The target was a bacterial carboxypeptidase regulatory-like domain-containing protein, with this sequence: MVFCSAAMAHKVNLFAYAEGGKIFTESYFPDGRPVEGGKVLVFDGHNTKLLEGKTDDKGLFSFSIPKVDDLNIVIEASMGHKNNYKLKKAEVEAGK

The starting design was a 63-residue minibinder: DLIDRLRDRFRRTFPGAPAGFRYLFERFLAYVRRRLERGEDSEEEAEIFRSQFEQMLEQAADQ

Co-folded model of the target and the binder:
């Protein structure tokens, strides 16, 4: 029986990096399972939404760099769990 | 070298890190390694890598 304990915290982990003109995101649950079909939202340094997408069956989502700015990348997984990863402007520019 | 230092710090800081986070950390190290192999090892880039590392530690602390 795991109903009570298992329902308390489903975290999601997110890493993102800029490389070759694109930004790559990877999202996983704490046990290592990929976040399949998770929603990814991307915001600029003024908190304006630039784009959104969904992770694939490996927890991956990538896109062309939309803007050289500080970017905040948000993952929303099932059960309301979410996280974010911030890319600094310098990181984005280095990845062009 | 920087990869070894980052890995050592991670292991000391989070010896019981969840599997998903350990996997992400190795993906981060692979990214850093690729950039270093391209000669991208300036002081500015080292600060970027350290900033990324600290952000990953913050995620781990939320577990």
């Amino acid at each position: 029986m795991v109903f009570c304990s298992a329902a308390m915290a489903h975290k999601v982990n997110l890493f993102a990096y800029a490389e070759g003109g694109k930004i790559f995101t990877e999202s996983y649950f704490p046990d290592g399972r990929p976040v399949e079909g998770g929603k990814v939202l991307v915001f600029d340094g003024h908190n304006t939404k630039l784009l959104e997408g969904k992770t694939d069956d490996k927890g991956l989502f990538s896109f062309s760099i939309p803007k050289v700015d500080d970017l905040n990348i948000v993952i929303e997984a099932s059960m309301g769990h979410k996280n974010n990863y911030k890319l600094k402007k310098a990181e984005v520019e280095a990845g062009k | 070298d920087l990869i070894d230092r980052l890995r050592d710090r991670f292991r000391r800081t989070f010896p019981g890190a969840p599997a998903g986070f350990r996997y992400l950390f190795e993906r981060f190290l692979a990214y850093v390694r690729r950039r270093l192999e391209r000669g991208e090892d300036s002081e500015e880039e080292a600060e970027i890598f350290r900033s990324q590392f600290e952000q990953m530690l913050e995620q781990a602390a939320d577990q």

The site centred on the target's strands, where Phe15, Tyr17, Tyr28 and Tyr85 offered aromatic surfaces among polar residues such as Asn13, Glu19 and Glu26. A target loop carrying Pro30 and a helix carrying Glu91 completed it. The binder met this surface mainly with its second and third helices.

Every structure and binding outcome here was computed by a prediction model, and none was measured. Each mutant was made from, and compared with, the best design so far, called the parent sequence. All edits were in the binder.

## Mutant 1

Ala19Leu and Met56Phe together were superior by the score. At the start of helix 2, Leu19 kept alanine's backbone hydrogen bond to the target's Pro30 and also reached Asp31 and Gly32 in that loop. In helix 3, Phe56 lay against the target's Phe15, as methionine had. Wider loop coverage or an aromatic pairing may have helped, but the two could not be separated. Both edits were carried forward.

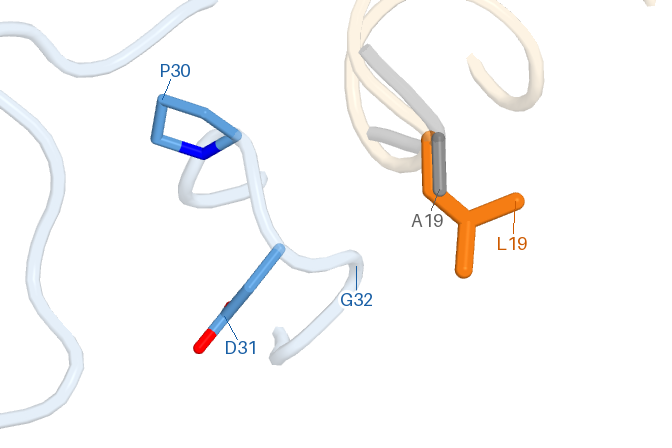
Ala19Leu is shown beside the target's Pro30, Asp31 and Gly32, with the old side chain gray, the new one orange and target residues blue. Only one of the repeated predictions is pictured each time, with dashes for its possible hydrogen bonds; the description keeps to bonds found in a majority of the models.

## Mutant 2

Tyr31Ala proved far inferior by the score and was dropped. From helix 2, the tyrosine had rested against the target's Tyr17, whereas alanine made no lasting contact. The binder's Arg35 also moved its hydrogen bond from the backbone of the target's Ala94 to that of Ala18. Removing the ring probably left an aromatic patch uncovered.

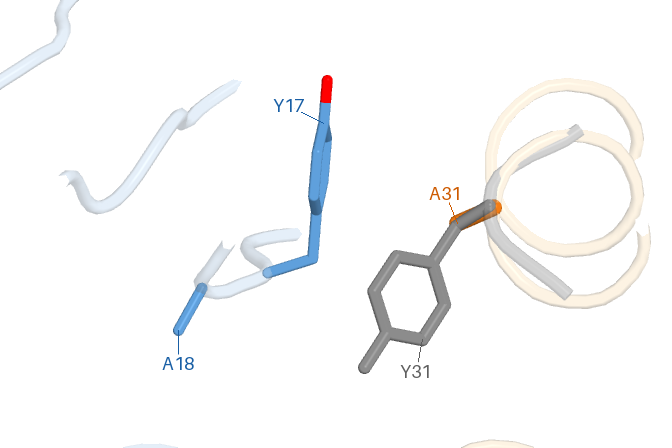
Tyr31Ala is shown with the target's Tyr17 and Ala18.

## Mutant 3

With Phe21Ile, the score rated the mutant superior, and it became the parent sequence. Both side chains touched the target's Asn13 from helix 2, and the binder actually lost hydrogen bonds from Arg35 and Gln63. The contacts did not explain the gain.

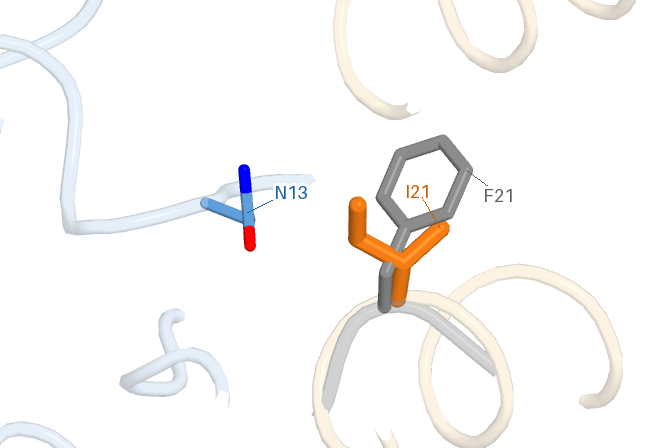
Phe21Ile is shown next to the target's Asn13.

## Mutant 4

Glu44Asp left the score about level and was not kept. The glutamate, in helix 3, had only grazed the target's Ala90, and the shorter aspartate had no stable partner. That fleeting contact seemed to matter little.

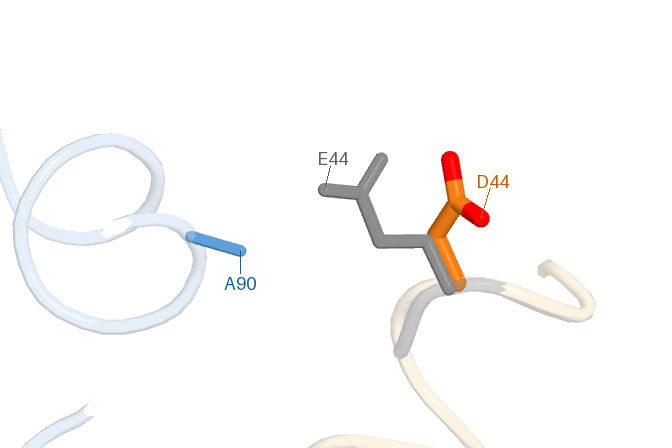
Glu44Asp is shown near the target's Ala90.

## Mutant 5

Leu19Tyr with Gln52Trp was far inferior by the score, so neither was retained. Tyr19 made the same loop contacts as leucine. The visible change was in helix 3, where Gln52 had hydrogen-bonded to the target's Glu91. Tryptophan lost that bond and leaned on the target's Phe15 and Tyr85, while the binder's Phe56 lost touch with Phe15. A bulky ring may have crowded out its neighbour, though Tyr19 could have contributed.

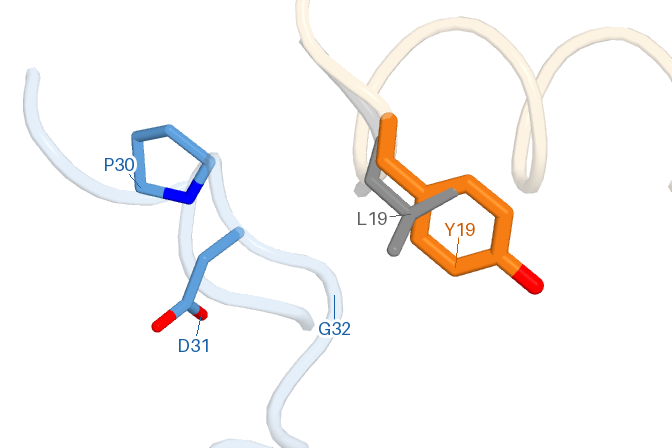
Leu19Tyr is shown with the target's Pro30, Asp31 and Gly32.

## Mutant 6

The score for Tyr23Leu was comparable, and the parent sequence stayed. Leucine preserved this helix 2 contact with the target's Tyr28 but no longer reached Gly32. A smaller nonpolar side chain apparently sufficed.

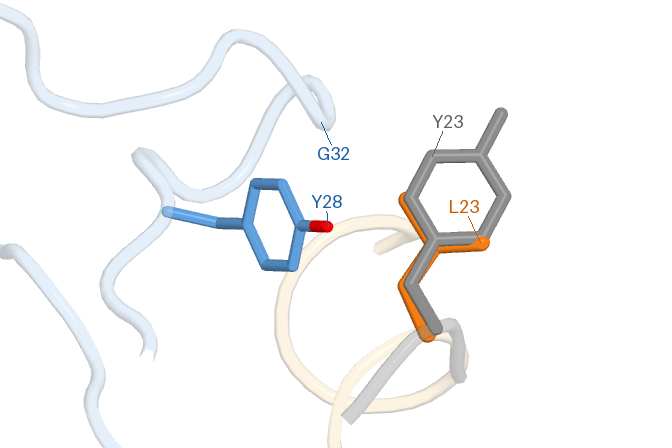
Tyr23Leu is shown with the target's Tyr28 and Gly32.

## Mutant 7

Ile21Gly and Glu44Gly gave a mutant far inferior by the score, which was discarded. Gly21 scarcely reached the target's Asn13, which isoleucine had covered, and the binder's Gln59 lost its hydrogen bond to that residue. Gly44 gave up only the faint contact with the target's Ala90. Glycine also tends to destabilize helices, so either edit might have weakened the fold.

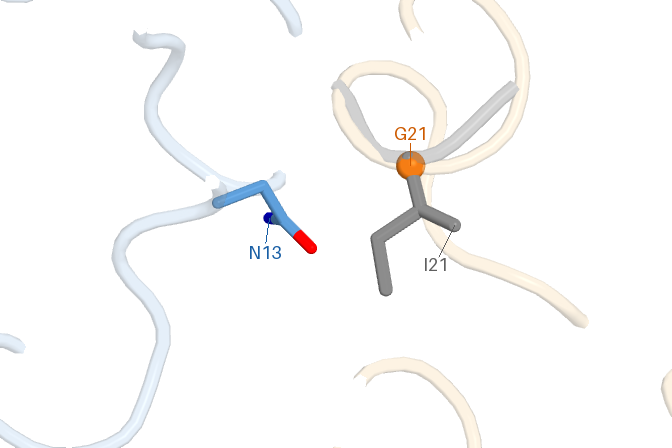
Ile21Gly is shown beside the target's Asn13.

## Mutant 8

Gln52Asn came out superior by the score and was carried forward. Asparagine, one methylene shorter, kept the hydrogen bond to the target's Glu91 and added one to Tyr85. The binder's Tyr31 now also hydrogen-bonded to Glu91 and touched the target's Phe15. The compact amide seemed to fit this polar network while leaving room for the tyrosine.

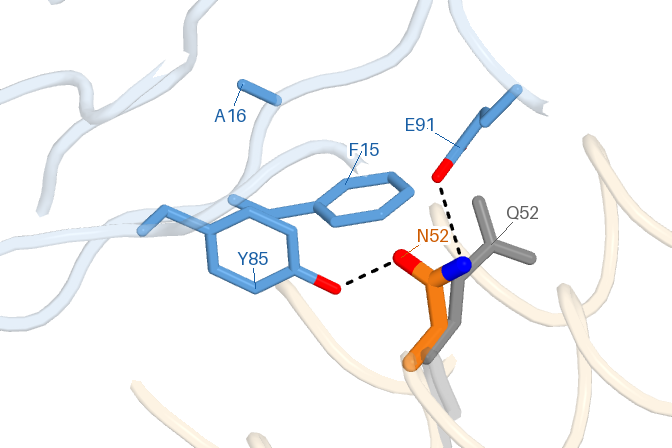
Gln52Asn is shown among the target's Phe15, Ala16, Tyr85 and Glu91.

## Mutant 9

By the score, Arg38Ala with Asn52Trp was far inferior, and both were rejected. Ala38, in helix 2, lost arginine's salt bridge to the target's Glu19. Trp52 traded hydrogen bonds with the target's Tyr85 and Glu91 for contact with Phe15 and Tyr85, and the binder's Tyr31 lost both its recent gains. Tryptophan here had now accompanied two large setbacks, although the missing salt bridge could also have mattered.

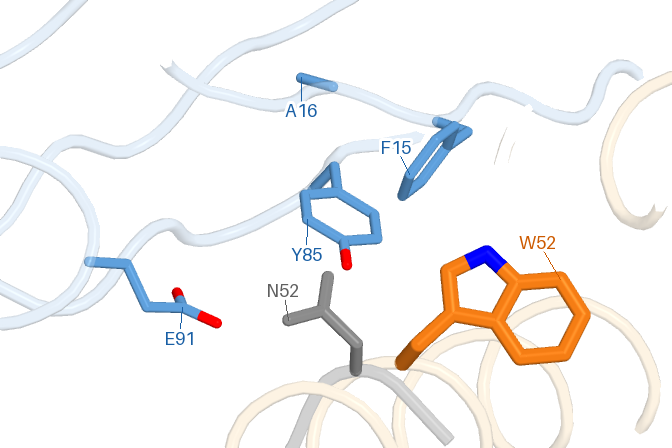
Asn52Trp is shown among the target's Phe15, Ala16, Tyr85 and Glu91.

## Mutant 10

Pro18Ser and Ser51Asp made a mutant superior by the score, the new parent sequence. In the loop before helix 2, Ser18 stayed against the target's Pro30 and added a hydrogen bond to Asn13, which proline's side chain could not offer. In helix 3, Ser51 had only brushed the target's Lys88, but aspartate formed a salt bridge with it. The binder's Asp62 also gained a backbone hydrogen bond to the target's Lys11. Either edit, or both, could have produced the gain.

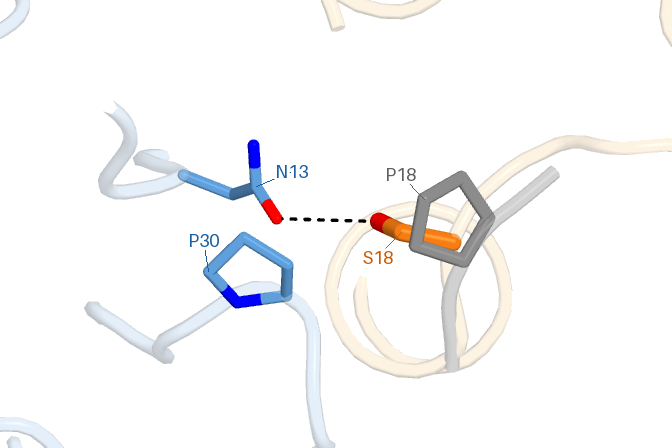
Pro18Ser is shown with the target's Asn13 and Pro30.

## Mutant 11

Glu43Ala scored much the same and was set aside. Neither side chain at this helix 3 position engaged the target. The bond from the binder's Asp62 to the target's Lys11 disappeared without evident cost, suggesting it was dispensable.

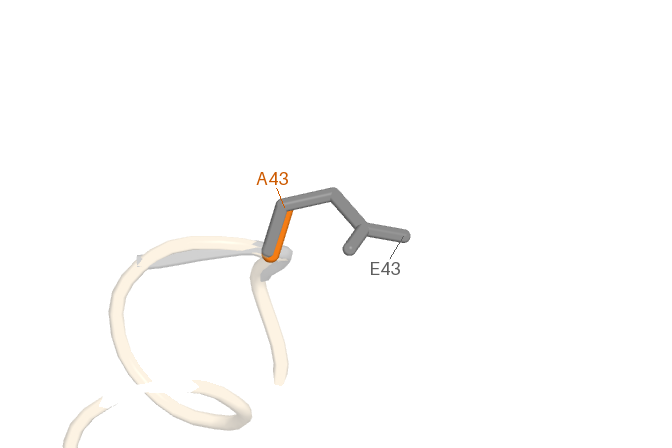
Glu43Ala is shown, with no target residue close enough to draw.

## Mutant 12

Glu43Ala, now paired with Leu57Arg, was on a par with the parent sequence, which remained in place. Neither helix 3 position had a stable target contact before or after. The binder's Arg34 settled against the target's Glu19, with no apparent benefit.

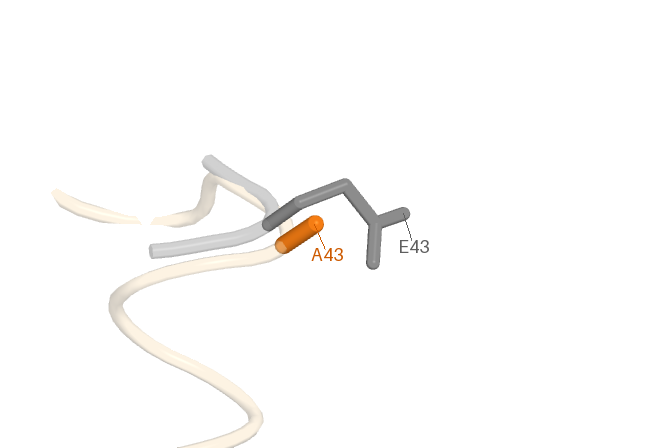
Glu43Ala is shown again, with no target residue near enough to appear.

## Mutant 13

Ala46Arg with Asp62Gln brought no real change in the score and was not adopted. Position 46, in helix 3, stayed clear of the target. Gln62 kept the hydrogen bond to the target's Lys11, as one might expect of a bond made through the backbone.

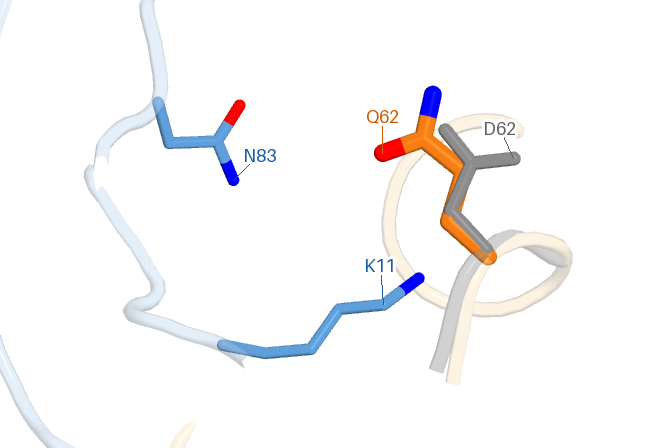
Asp62Gln is shown with the target's Lys11 and Asn83.

## Mutant 14

The pair Ser18Gln and Asn52Tyr was far inferior by the score and went no further. Gln18 still touched the target's Pro30 but lost the bond to Asn13. Tyr52 spread across the target's Phe15, Tyr17, Tyr85, Leu87 and Glu91, yet asparagine's hydrogen bonds vanished, as did the one from the binder's Tyr31 to Glu91. The binder's Asp51 also ended up near Glu91, a like charge. Broader contact apparently could not replace the lost polar pairings.

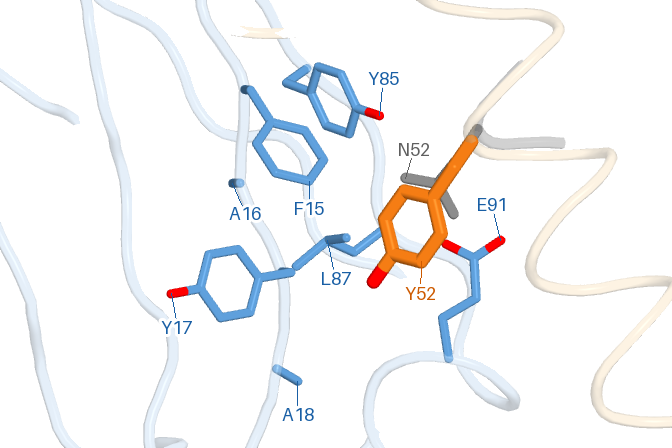
Asn52Tyr is shown among target residues including Phe15, Tyr17, Tyr85, Leu87 and Glu91.

## Mutant 15

Ile3Val was roughly equivalent by the score and was not kept. This position lay in helix 1, where neither side chain held any contact with the target.

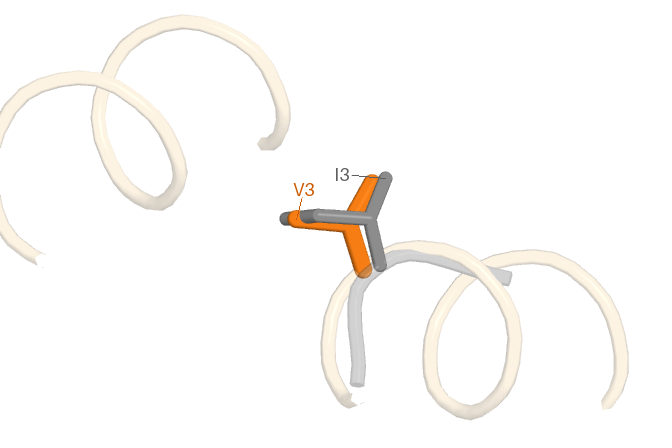
Ile3Val is shown, with no target residue within drawing range.

## Mutant 16

After Glu45Asp, the score hardly moved and the parent sequence stood. The edit preserved the charge at a helix 3 position that had no lasting target partner in either form.

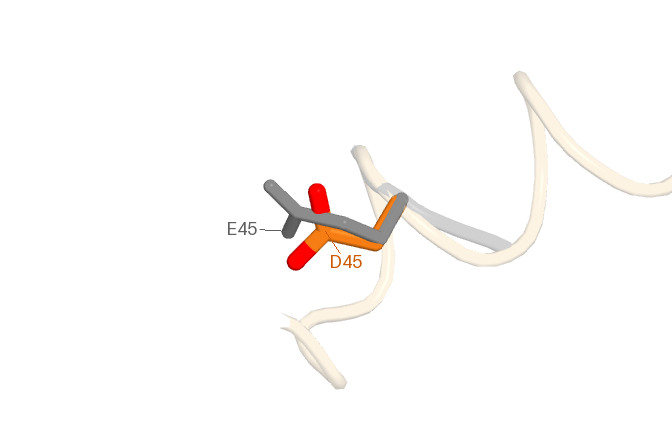
Glu45Asp is shown, with no target residue close enough to include.

## Mutant 17

Tyr23Arg with Asn52Arg was far inferior by the score and was discarded. Arg23 kept contact with the target's Tyr28 and added a hydrogen bond to the backbone of Gly32. Arg52 still hydrogen-bonded to the target's Tyr85 and now formed a salt bridge with Glu91, while the binder's Tyr31 lost contact with the target's Phe15. These mostly attractive contacts did not explain so large a drop. Excess bulk at 52 would fit the earlier mutants, but Arg23 could have shared the blame.

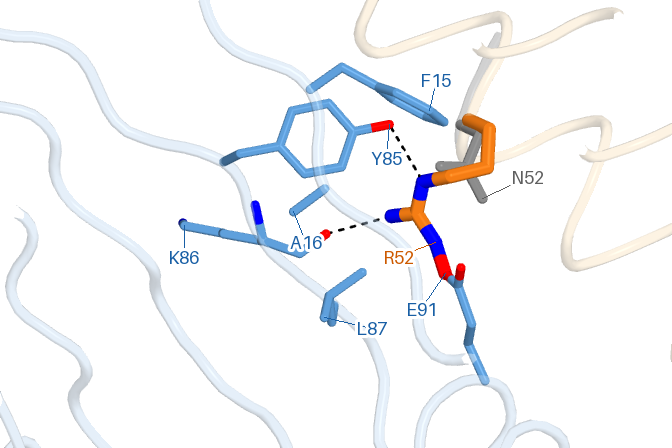
Asn52Arg is shown among target residues including Phe15, Tyr85 and Glu91.

## Mutant 18

Ser18Ala with Leu24Ile was inferior by the score, so the parent sequence was retained. Ala18 remained against the target's Pro30 but had no hydroxyl to bond with Asn13. In helix 2, Ile24 kept leucine's contacts with the target's Asn13, Leu14, Phe15 and Tyr28 but lost Glu26. The missing hydrogen bond, the altered branching, or both may have been responsible.

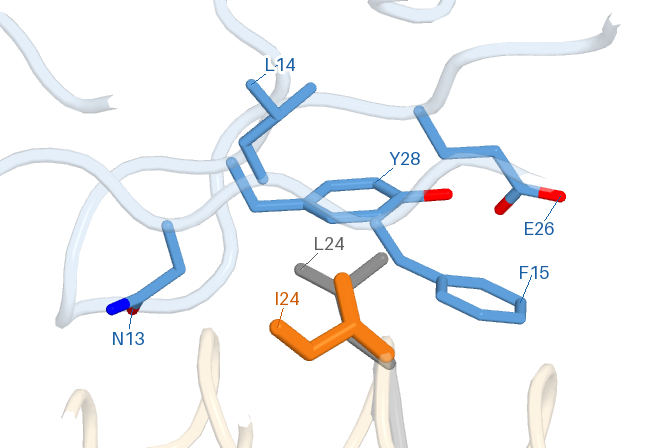
Leu24Ile is shown with the target's Asn13, Leu14, Phe15, Glu26 and Tyr28.

## Mutant 19

Ile21Leu and Asp62Trp roughly matched the parent sequence by the score and were not adopted. Leu21 still covered the target's Asn13 and added a backbone hydrogen bond to it. Trp62 lay against the target's Lys11 in place of the earlier backbone bond. Both substitutions seemed tolerated, at least together.

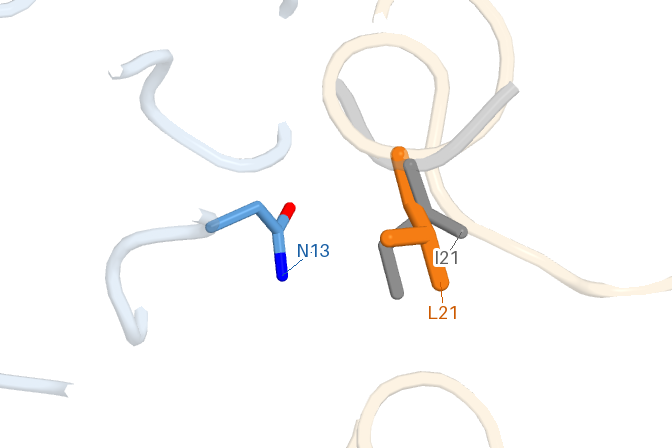
Ile21Leu is shown beside the target's Asn13.

## What the predictions favored

The best design was mutant 10, carrying Pro18Ser, Ala19Leu, Phe21Ile, Ser51Asp, Gln52Asn and Met56Phe. It was far superior to the start by the score, and its interface was predicted with confidence.

Its sequence was: DLIDRLRDRFRRTFPGASLGIRYLFERFLAYVRRRLERGEDSEEEAEIFRDNFEQFLEQAADQ

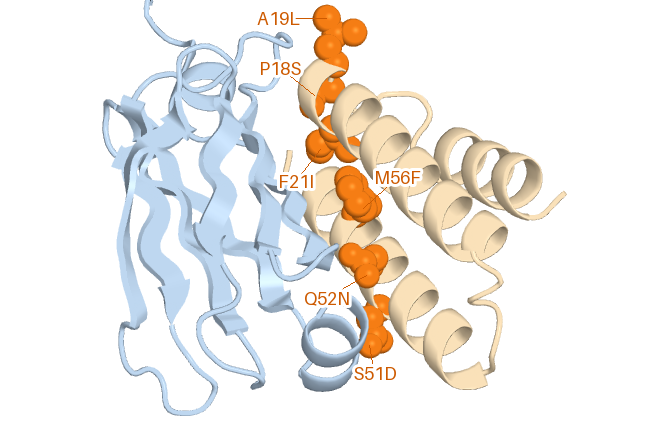
The final complex is shown with the target pale blue, the binder pale orange and the side chains that differ from the start as orange spheres.

The predictions favored a nonpolar centre over the target's Phe15, supplied by the binder's Leu24, Phe28, Tyr31 and Phe56. Tyr31, which also met the target's Tyr17 and Glu91, had the clearest support, since trimming it alone was very costly. Binder position 52 did best with a short polar side chain, asparagine, bonding to the target's Tyr85 and Glu91.

Near the target's Asn13, the predictions favored a medium aliphatic residue at binder position 21 and, less certainly, serine at 18. The backbones of binder residues 19 and 20 held the target's Pro30. Around the rim, the best model paired opposite charges: the binder's Arg27 with the target's Glu26, Arg34 and Arg38 with Glu19, and Asp51 with Lys88, though none was tested alone. The binder's Gln55 and Gln59 added hydrogen bonds to the target's backbone.

The predictions argued against alanine at binder position 31, glycines at 21 and 44 together, and tryptophan, tyrosine or arginine at 52, although those large residues always came with a second edit. Edits away from the interface made little difference, and extra contacts alone did not ensure better predicted binding.